# Redesigning a minibinder for MsrB

The target is peptide methionine sulfoxide reductase MsrB.

Target sequence: MKLTEQQWQQRLTDEQYRVTRLKGTEYPFTGKLLHHTADGTYHCVCCGAVLFSSDTKFDAGCGWPSFYQALEGKVKYHSDTSHGMQRTEILCSSCDAHLGHVFDDGPKPTGQRYCVNSVSLTFQHITKT

Starting binder sequence: NEEKRHALEQKKAIIKVLGSEKKYKKFLKLESDEDIEKVFKIFLKAGMPMNTFEEFKDWVKHHQKVMQ

Co-folded model of the target and the binder:
């Protein structure tokens, strides 16, 4: 899904745009989905594509929603060498929305921690109960 | 209030990253860009997803103000 930056600005709040299109980061512990525990799916706030299942969400204590696994093919990865470091940026594979970073310090079964801005996500319940 | 509640959670995480309450008290007094950047790199090495120094600096100043 490809829109102009002006179209994204019209669809998104200023904070959503700053984080997803300008690669900003929300302040730690401020995200509405940080402590969210309902069963369901997490979607790209920009394009609505499904990215993560609640089944893989865990409390990393780092201040951002964390998942040990993304849904297959839904997240893409870019090398990030900024600040003299080697990190891996994660993006929505459909619309290139910035999500955050993935680290190798996560729990089993994957050993991965997808550290995701809450502002980049919306949540959909699988069930109404 | 919600902003203070967020800041208290942030305090705990900052202490964990920096290693002591003494270092947290220094964090509350950070002013120069040089000193803030040194702390930024510590946070990046701890596996935090911050992307820019200016954004980190803005958060530091905001946290300091709330905890004032």
């Amino acid at each position: 899904m490809k829109l102009t930056e002006q179209q994204w600005q019209q669809r998104l709040t200023d904070e959503q745009y700053r984080v997803t299109r300008l690669k900003g980061t929300e302040y730690p512990f401020t995200g509405k989905l940080l402590h969210h525990t309902a069963d369901g799916t997490y979607h790209c706030v920009c394009c609505g594509a499904v990215l993560f299942s609640s089944d893989t969400k865990f409390d990393a204590g780092c201040g951002w929603p964390s998942f040990y696994q993304a849904l297959e093919g839904k997240v893409k990865y870019h090398s990030d060498t900024s600040h003299g470091m080697q990190r891996t940026e994660i993006l929505c594979s459909s619309c290139d929305a910035h999500l955050g970073h993935v680290f190798d310090d996560g729990p089993k079964p994957t050993g991965q921690r997808y550290c995701v801005n809450s502002v980049s996500l919306t949540f959909q319940h699988i069930t109404k109960t | 209030n919600e902003e203070k509640r967020h800041a208290l959670e942030q305090k705990k995480a900052i202490i964990k990253v920096l290693g002591s309450e003494k270092k947290y008290k220094k964090f509350l007094k950070l002013e120069s860009d040089e000193d803030i950047e040194k702390v930024f790199k510590i946070f990046l090495k701890a596996g935090m997803p911050m992307n820019t120094f200016e954004e980190f600096k803005d958060w530091v100043k905001h946290h300091q103000k709330v905890m004032q």

All structures and binding effects here are predicted by computer, not measured in a lab.

Mutant 1. Glu9His changes a residue in the binder's first helix that rests on target Phe29 and hydrogen-bonds to target His35. This variant is predicted to be a weaker binder than the parent sequence, the best design so far, and is dropped. Histidine still meets Phe29, but the bond to His35 disappears and binder Gln10 slips off Phe29. Either loss could explain the decline.

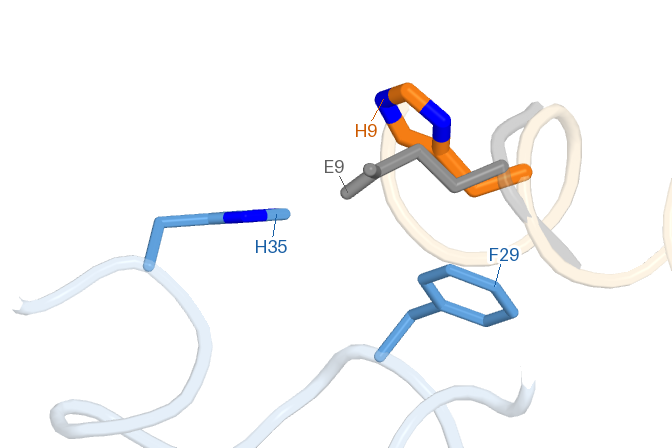
Glu9His, with the old side chain in gray, the new one in orange, and target Phe29 and His35 in blue. In every panel, a dashed line is a polar contact in that particular model; the discussion ignores those that don't recur across predictions.

Mutant 2. The binder is altered by Glu9Gln + Lys41Arg + Gly47Lys. Glu9 contacts target Phe29 and His35, Lys41 in helix 3 grazes target His83, and the loop residue Gly47 bonds through its backbone to target Arg113. The modelled grip stays about as it was, so the parent sequence stands. Gln9 loses the His35 bond, while Arg41 bonds to the His83 backbone and Lys47 adds contacts with target Phe103 and Asp105 and a salt bridge to Asp104. Gains and losses may cancel.

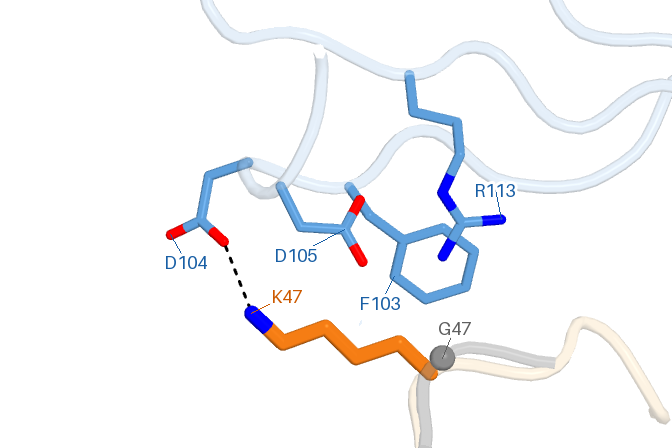
Gly47Lys beside target Phe103, Asp104, Asp105 and Arg113.

Mutant 3. His6Phe + Glu9Trp + Asp58Trp replaces two helix 1 residues lying along target Phe29, Thr30 and His35, and a helix 4 residue that brushes target Tyr27. The variant is expected to fall far short of the parent sequence in binding and is discarded. It has no reliable bound arrangement. The large rings may fit poorly, but no single swap can be blamed.

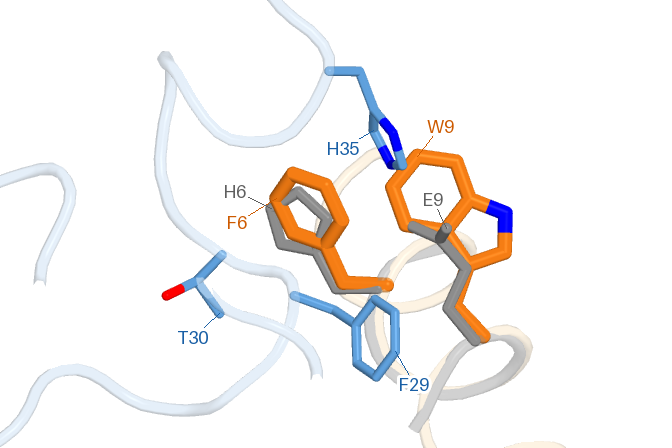
His6Phe + Glu9Trp, overlaid on the earlier design's pose, with target Phe29, Thr30 and His35.

Mutant 4. Asn51Phe changes a loop residue that hydrogen-bonds to target Lys23, Thr25, His83 and His98. Predicted affinity is roughly maintained, and the swap is not kept. The binder shifts, setting the new ring against target Thr25, Pro28 and Trp64, while binder Gln10 and Leu44 lose some packing. The nonpolar contact seems to make up for what is given away.

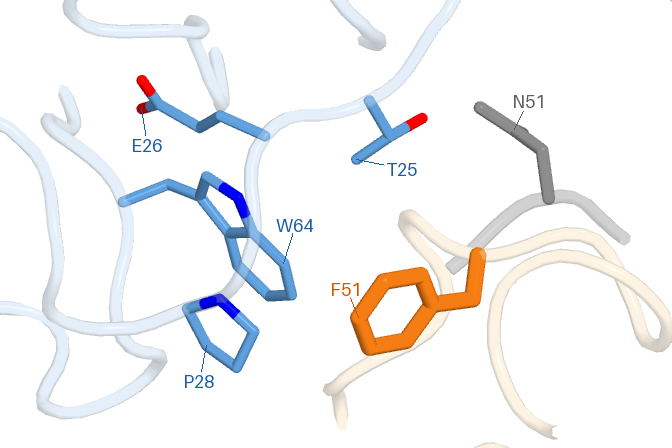
Asn51Phe, with the old binder overlaid on the new pose, near target Thr25, Glu26, Pro28 and Trp64.

Mutant 5. Gln10Glu + Asn51Met + Glu55Lys alters three polar residues. Gln10 touches target Pro28 and Phe29, Asn51 bonds around target Thr25, and Glu55 in helix 4 bonds to Thr25 and pairs with target Arg18. The result is computed to be a far weaker binder, and the parent sequence stays. No dependable pose emerges. A lysine near the positive Arg18 could be repelled, though that swap is not tested alone.

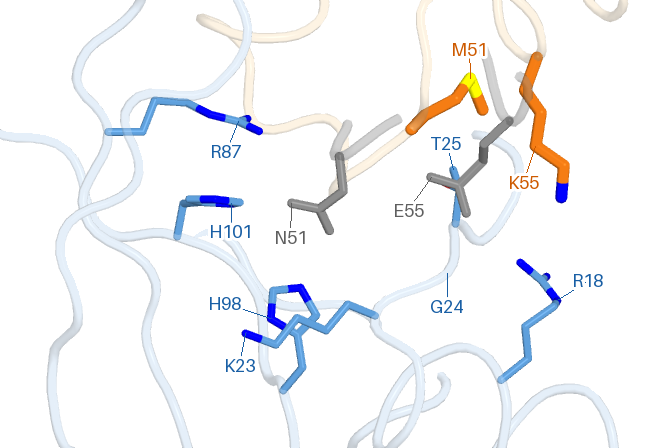
Asn51Met + Glu55Lys among target residues including Arg18, Lys23, Thr25 and His98.

Mutant 6. Glu9Ile + Met50Gln + His62Trp changes the partner of target His35, a loop methionine lying on target Pro28 and Trp64, and a helix 4 histidine against target Tyr27. The predicted grip loosens greatly, and none of the swaps is kept. The binder cannot be placed with confidence. Isoleucine cannot supply Glu9's hydrogen bond, and glutamine may be too polar for Met50's greasy surroundings.

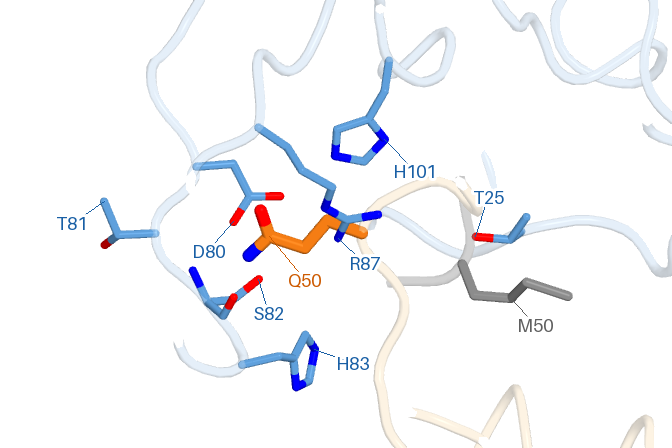
Met50Gln, overlaid on the earlier design's pose, near target Thr25, His83, Arg87 and His101.

Mutant 7. Glu55Thr shortens the side chain that reaches target Arg18, Gly24 and Thr25. The variant is expected to roughly equal the parent sequence in binding and does not replace it. Threonine only skims the target, the salt bridge is gone, and binder Asn51 loses a bond to Thr25. These polar links apparently add little, perhaps because water competes for them.

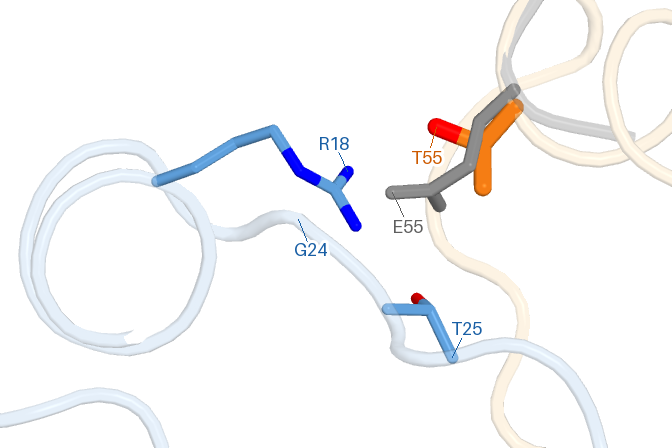
Glu55Thr facing target Arg18, Gly24 and Thr25.

Mutant 8. Glu55Pro replaces the same partner of target Arg18, Gly24 and Thr25. Computed affinity decreases sharply, so Glu55 stays. The lost contacts resemble those lost with threonine and cannot explain the difference. More likely, proline, with its rigid ring and missing backbone NH, disturbs helix 4.

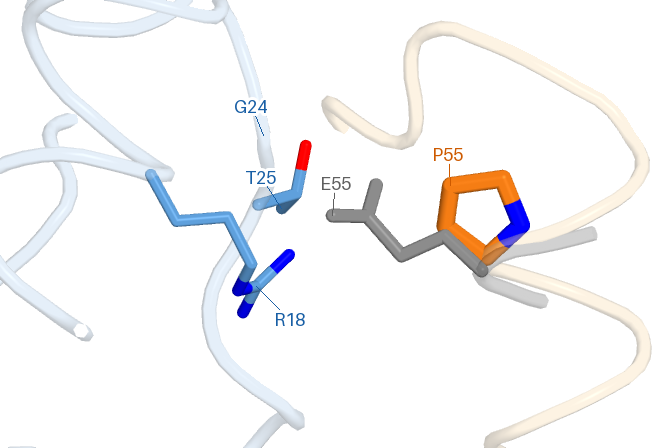
Glu55Pro facing target Arg18, Gly24 and Thr25.

Mutant 9. His6Asn + Glu9Tyr + Met50Lys changes two residues on target Phe29 and the methionine on target Pro28 and Trp64. This variant is predicted to bind far more weakly than the parent sequence and is set aside. With no trustworthy pose, the cause is uncertain. Burying a charge in place of Met50 could be costly, as could losing Glu9 again.

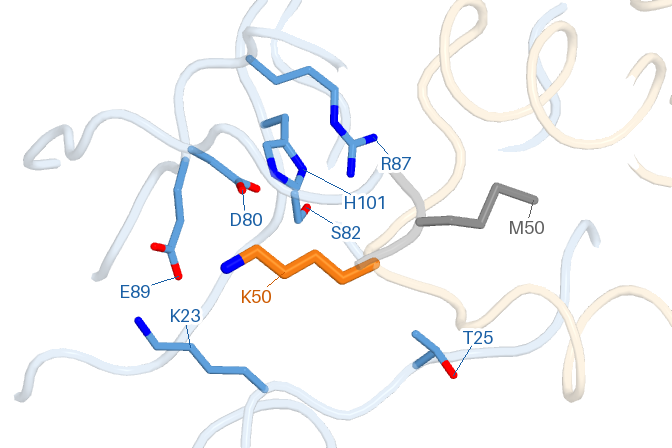
Met50Lys among target residues including Thr25, Asp80, Arg87 and Glu89.

Mutant 10. The binder is altered by Phe40Val, at a helix 3 ring that leans on target His83. Its modelled grip is loosened, and phenylalanine is retained. Valine makes no lasting contact with the target, probably because it is too short to reach.

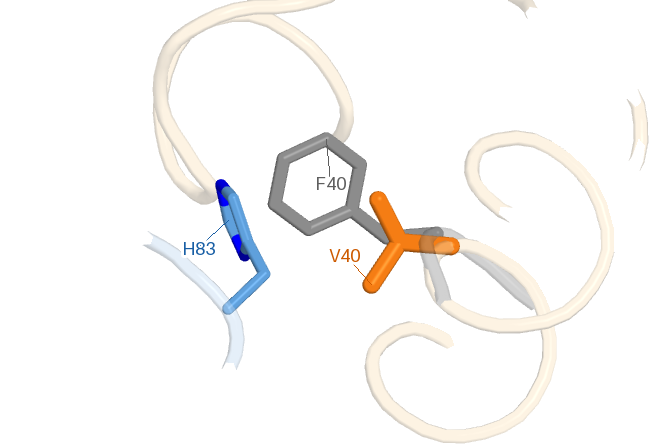
Phe40Val next to target His83.

Mutant 11. His6Leu replaces the ring lying against target Phe29 and Thr30. The variant is expected to fall short of the parent sequence in binding and is dropped. Leucine hardly reaches either residue, and binder Gln10 loses its packing against target Pro28. A branched, nonpolar side chain seems a poorer fit for this spot.

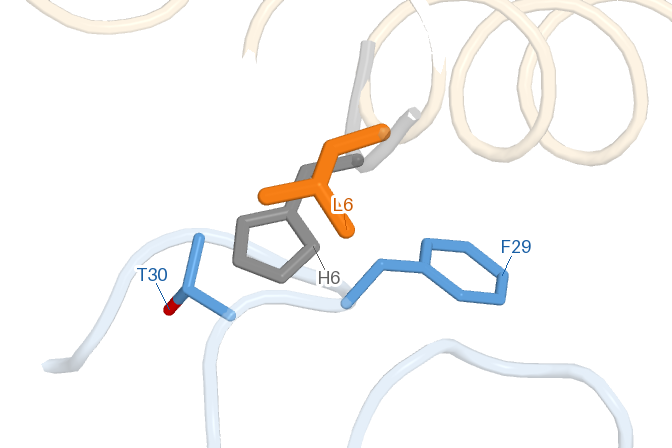
His6Leu with target Phe29 and Thr30.

Mutant 12. Glu9Arg reverses the charge beside target Phe29 and His35. Predicted affinity decreases steeply, leaving the parent sequence in place. Arginine keeps the Phe29 contact and loses the His35 bond, just as histidine does, so contacts alone do not explain the larger penalty. Its length or positive charge may be unwelcome near His35.

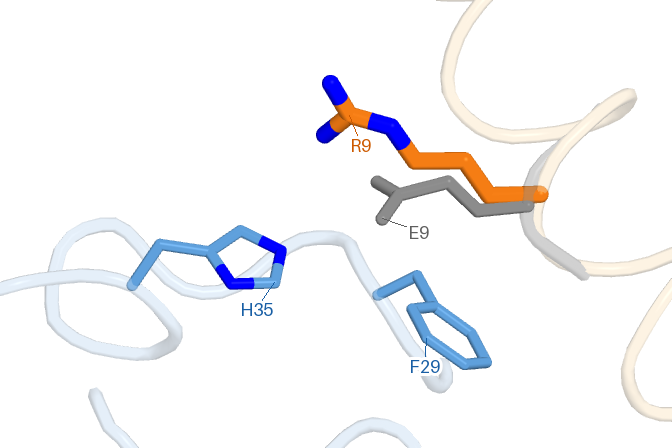
Glu9Arg with target Phe29 and His35.

Mutant 13. Pro49Met changes a loop residue that touches target Trp64 and Cys115 and bonds through its backbone to target Thr25. The variant is predicted to be a stronger binder and becomes the parent sequence. Methionine gives up that bond but nestles among target Thr25, Trp64, Gly100, Cys115, Val116 and Asn117. Its long, flexible side chain probably fills nonpolar space that proline cannot, a plausible fit for an enzyme that repairs oxidized methionine.

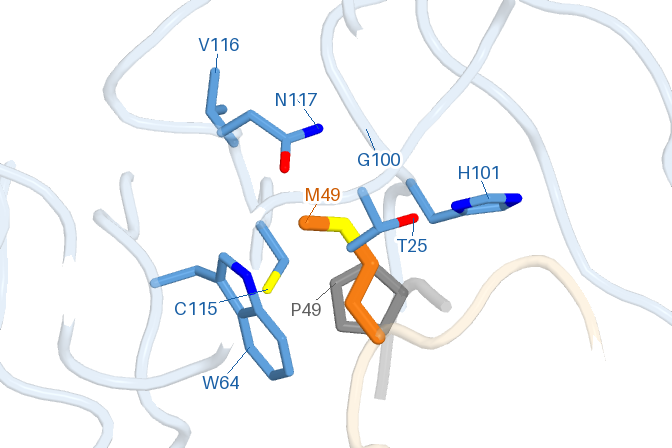
Pro49Met among target Thr25, Trp64, Gly100, His101, Cys115, Val116 and Asn117.

Mutant 14. The new parent sequence is altered by His6Gln, at the contact with target Phe29 and Thr30. Its computed grip is essentially unchanged, and His6 stays. Glutamine holds only Thr30. Since leucine engages neither residue well and fares worse, the Thr30 contact or a polar side chain may be what counts.

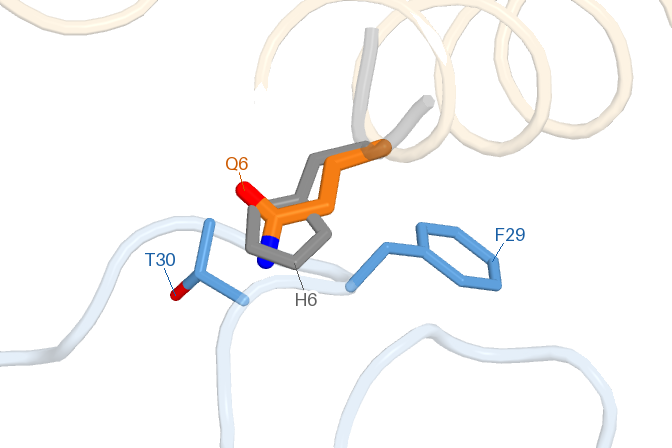
His6Gln with target Phe29 and Thr30.

Mutant 15. Trp59Met replaces the helix 4 ring that covers target Tyr27 and Pro28. The variant is expected to trail the parent sequence in binding and is not kept. Methionine touches Tyr27 but misses Pro28, and a backbone bond gained between binder Asn51 and target Thr25 does not compensate. Tryptophan's broad face is probably better at spanning both target rings.

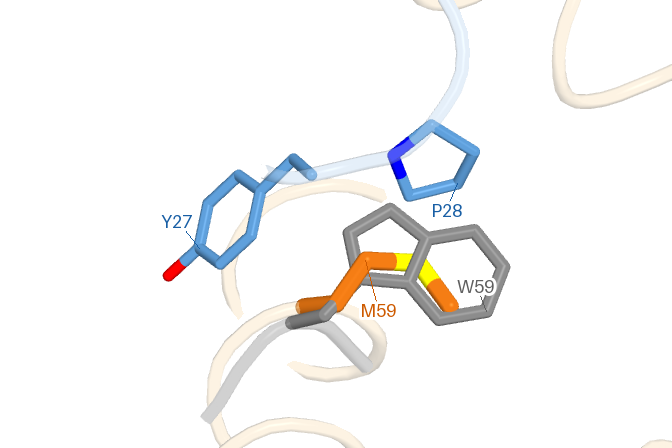
Trp59Met against target Tyr27 and Pro28.

Mutant 16. His62Trp enlarges another helix 4 residue resting on target Tyr27. Modelled affinity is about maintained, so the parent sequence is unchanged. Tryptophan meets the same tyrosine, and binder Met49 gains a backbone bond to target Arg87. The extra ring area appears to find nothing new to cover. This tolerance hints that the other swaps in mutant 6 account for its decline.

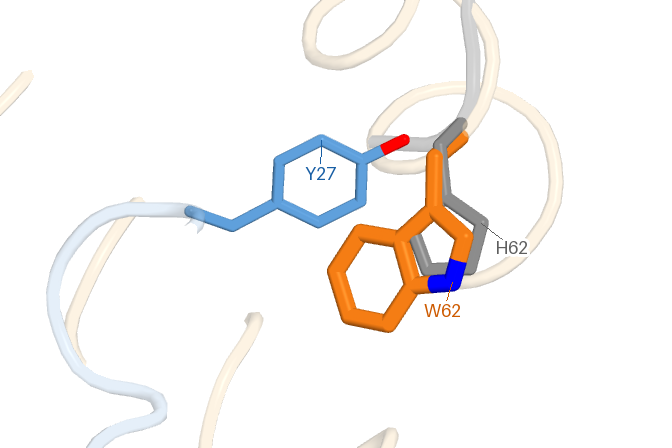
His62Trp against target Tyr27.

Mutant 17. Asn51Gln lengthens the loop residue that now hydrogen-bonds to target Lys23, Gly24, Thr25 and His83. The variant is computed to be a stronger binder and becomes the parent sequence. Glutamine trades those bonds for contact with target Trp64, and the binder shifts. Its Met49 gains target Phe103 and a backbone bond to Arg87, and its Met50 backbone bonds to Thr25, while its His6, Gln10 and Phe40 lose some packing. A better-seated loop may outweigh these losses at the edges.

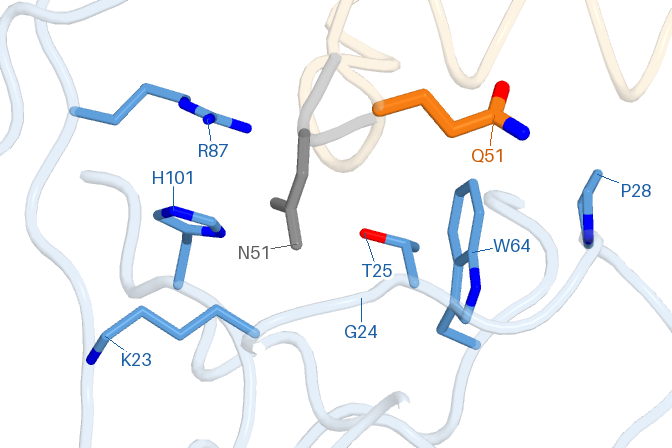
Asn51Gln among target residues including Lys23, Gly24, Thr25 and Trp64.

Mutant 18. The binder is altered by Ala13Tyr + Lys41Asn + Gln51Phe. Ala13 in helix 1 touches target Phe29, Lys41 has no stable partner, and Gln51 sits on target Trp64. The predicted grip tightens, and all three swaps are kept. Tyr13 spans target Phe29 and Cys62, Asn41 stays free, and Phe51 lies against target Thr25, Tyr27, Pro28 and Trp64. Binder Met48 also moves from Cys62 onto Pro28 and Trp64. Added aromatic packing probably outweighs some lost bonding to Thr25, but no swap can claim the credit alone, especially as Phe51 brings no gain in mutant 4.

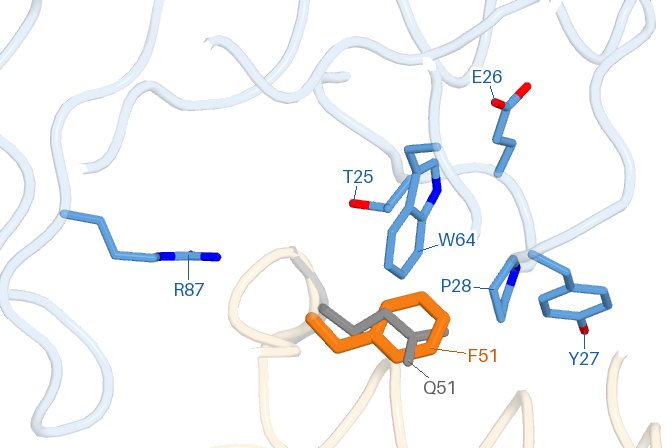
Gln51Phe with target Thr25, Glu26, Tyr27, Pro28, Trp64 and Arg87.

The best design overall is mutant 18, which carries Ala13Tyr + Lys41Asn + Pro49Met + Asn51Phe relative to the start. It is predicted to bind far better than the starting design, with a confidently modelled interface.

Final binder sequence: NEEKRHALEQKKYIIKVLGSEKKYKKFLKLESDEDIEKVFNIFLKAGMMMFTFEEFKDWVKHHQKVMQ

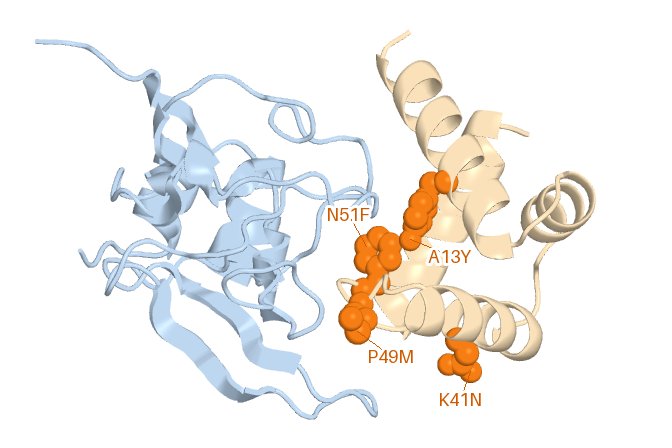
The whole final complex, with the target in pale blue, the binder in pale orange, and side chains that differ from the start as orange spheres.

So what does MsrB want from a binder? The predictions favor a hydrophobic loop at binder positions 48 to 51, gathered around target Trp64. Methionine beats proline at 49, and glutamine beats asparagine at 51, where phenylalanine also serves in the best combination. The loop can reseat itself: in the final model, binder Met50 lies against target Gly100 and Cys115, Met49 rests on target Phe103, and both bond through their backbones to target Arg87.

Around that core, the predictions favor covering the target stretch from Tyr27 to Thr30. On the binder, this means tryptophan at 59, histidine or tryptophan at 62, histidine or glutamine at 6, and possibly tyrosine at 13. Glutamate at 9, bonded to target His35, outperforms both replacements tested alone, whereas the salt bridge from binder Glu55 looks dispensable.

The binder changes to avoid are arginine or histidine at 9, proline at 55, leucine at 6 and methionine at 59, along with trimming Phe40 while it touches target His83. Polar or charged residues at 50 also look risky, although they appear only alongside other swaps.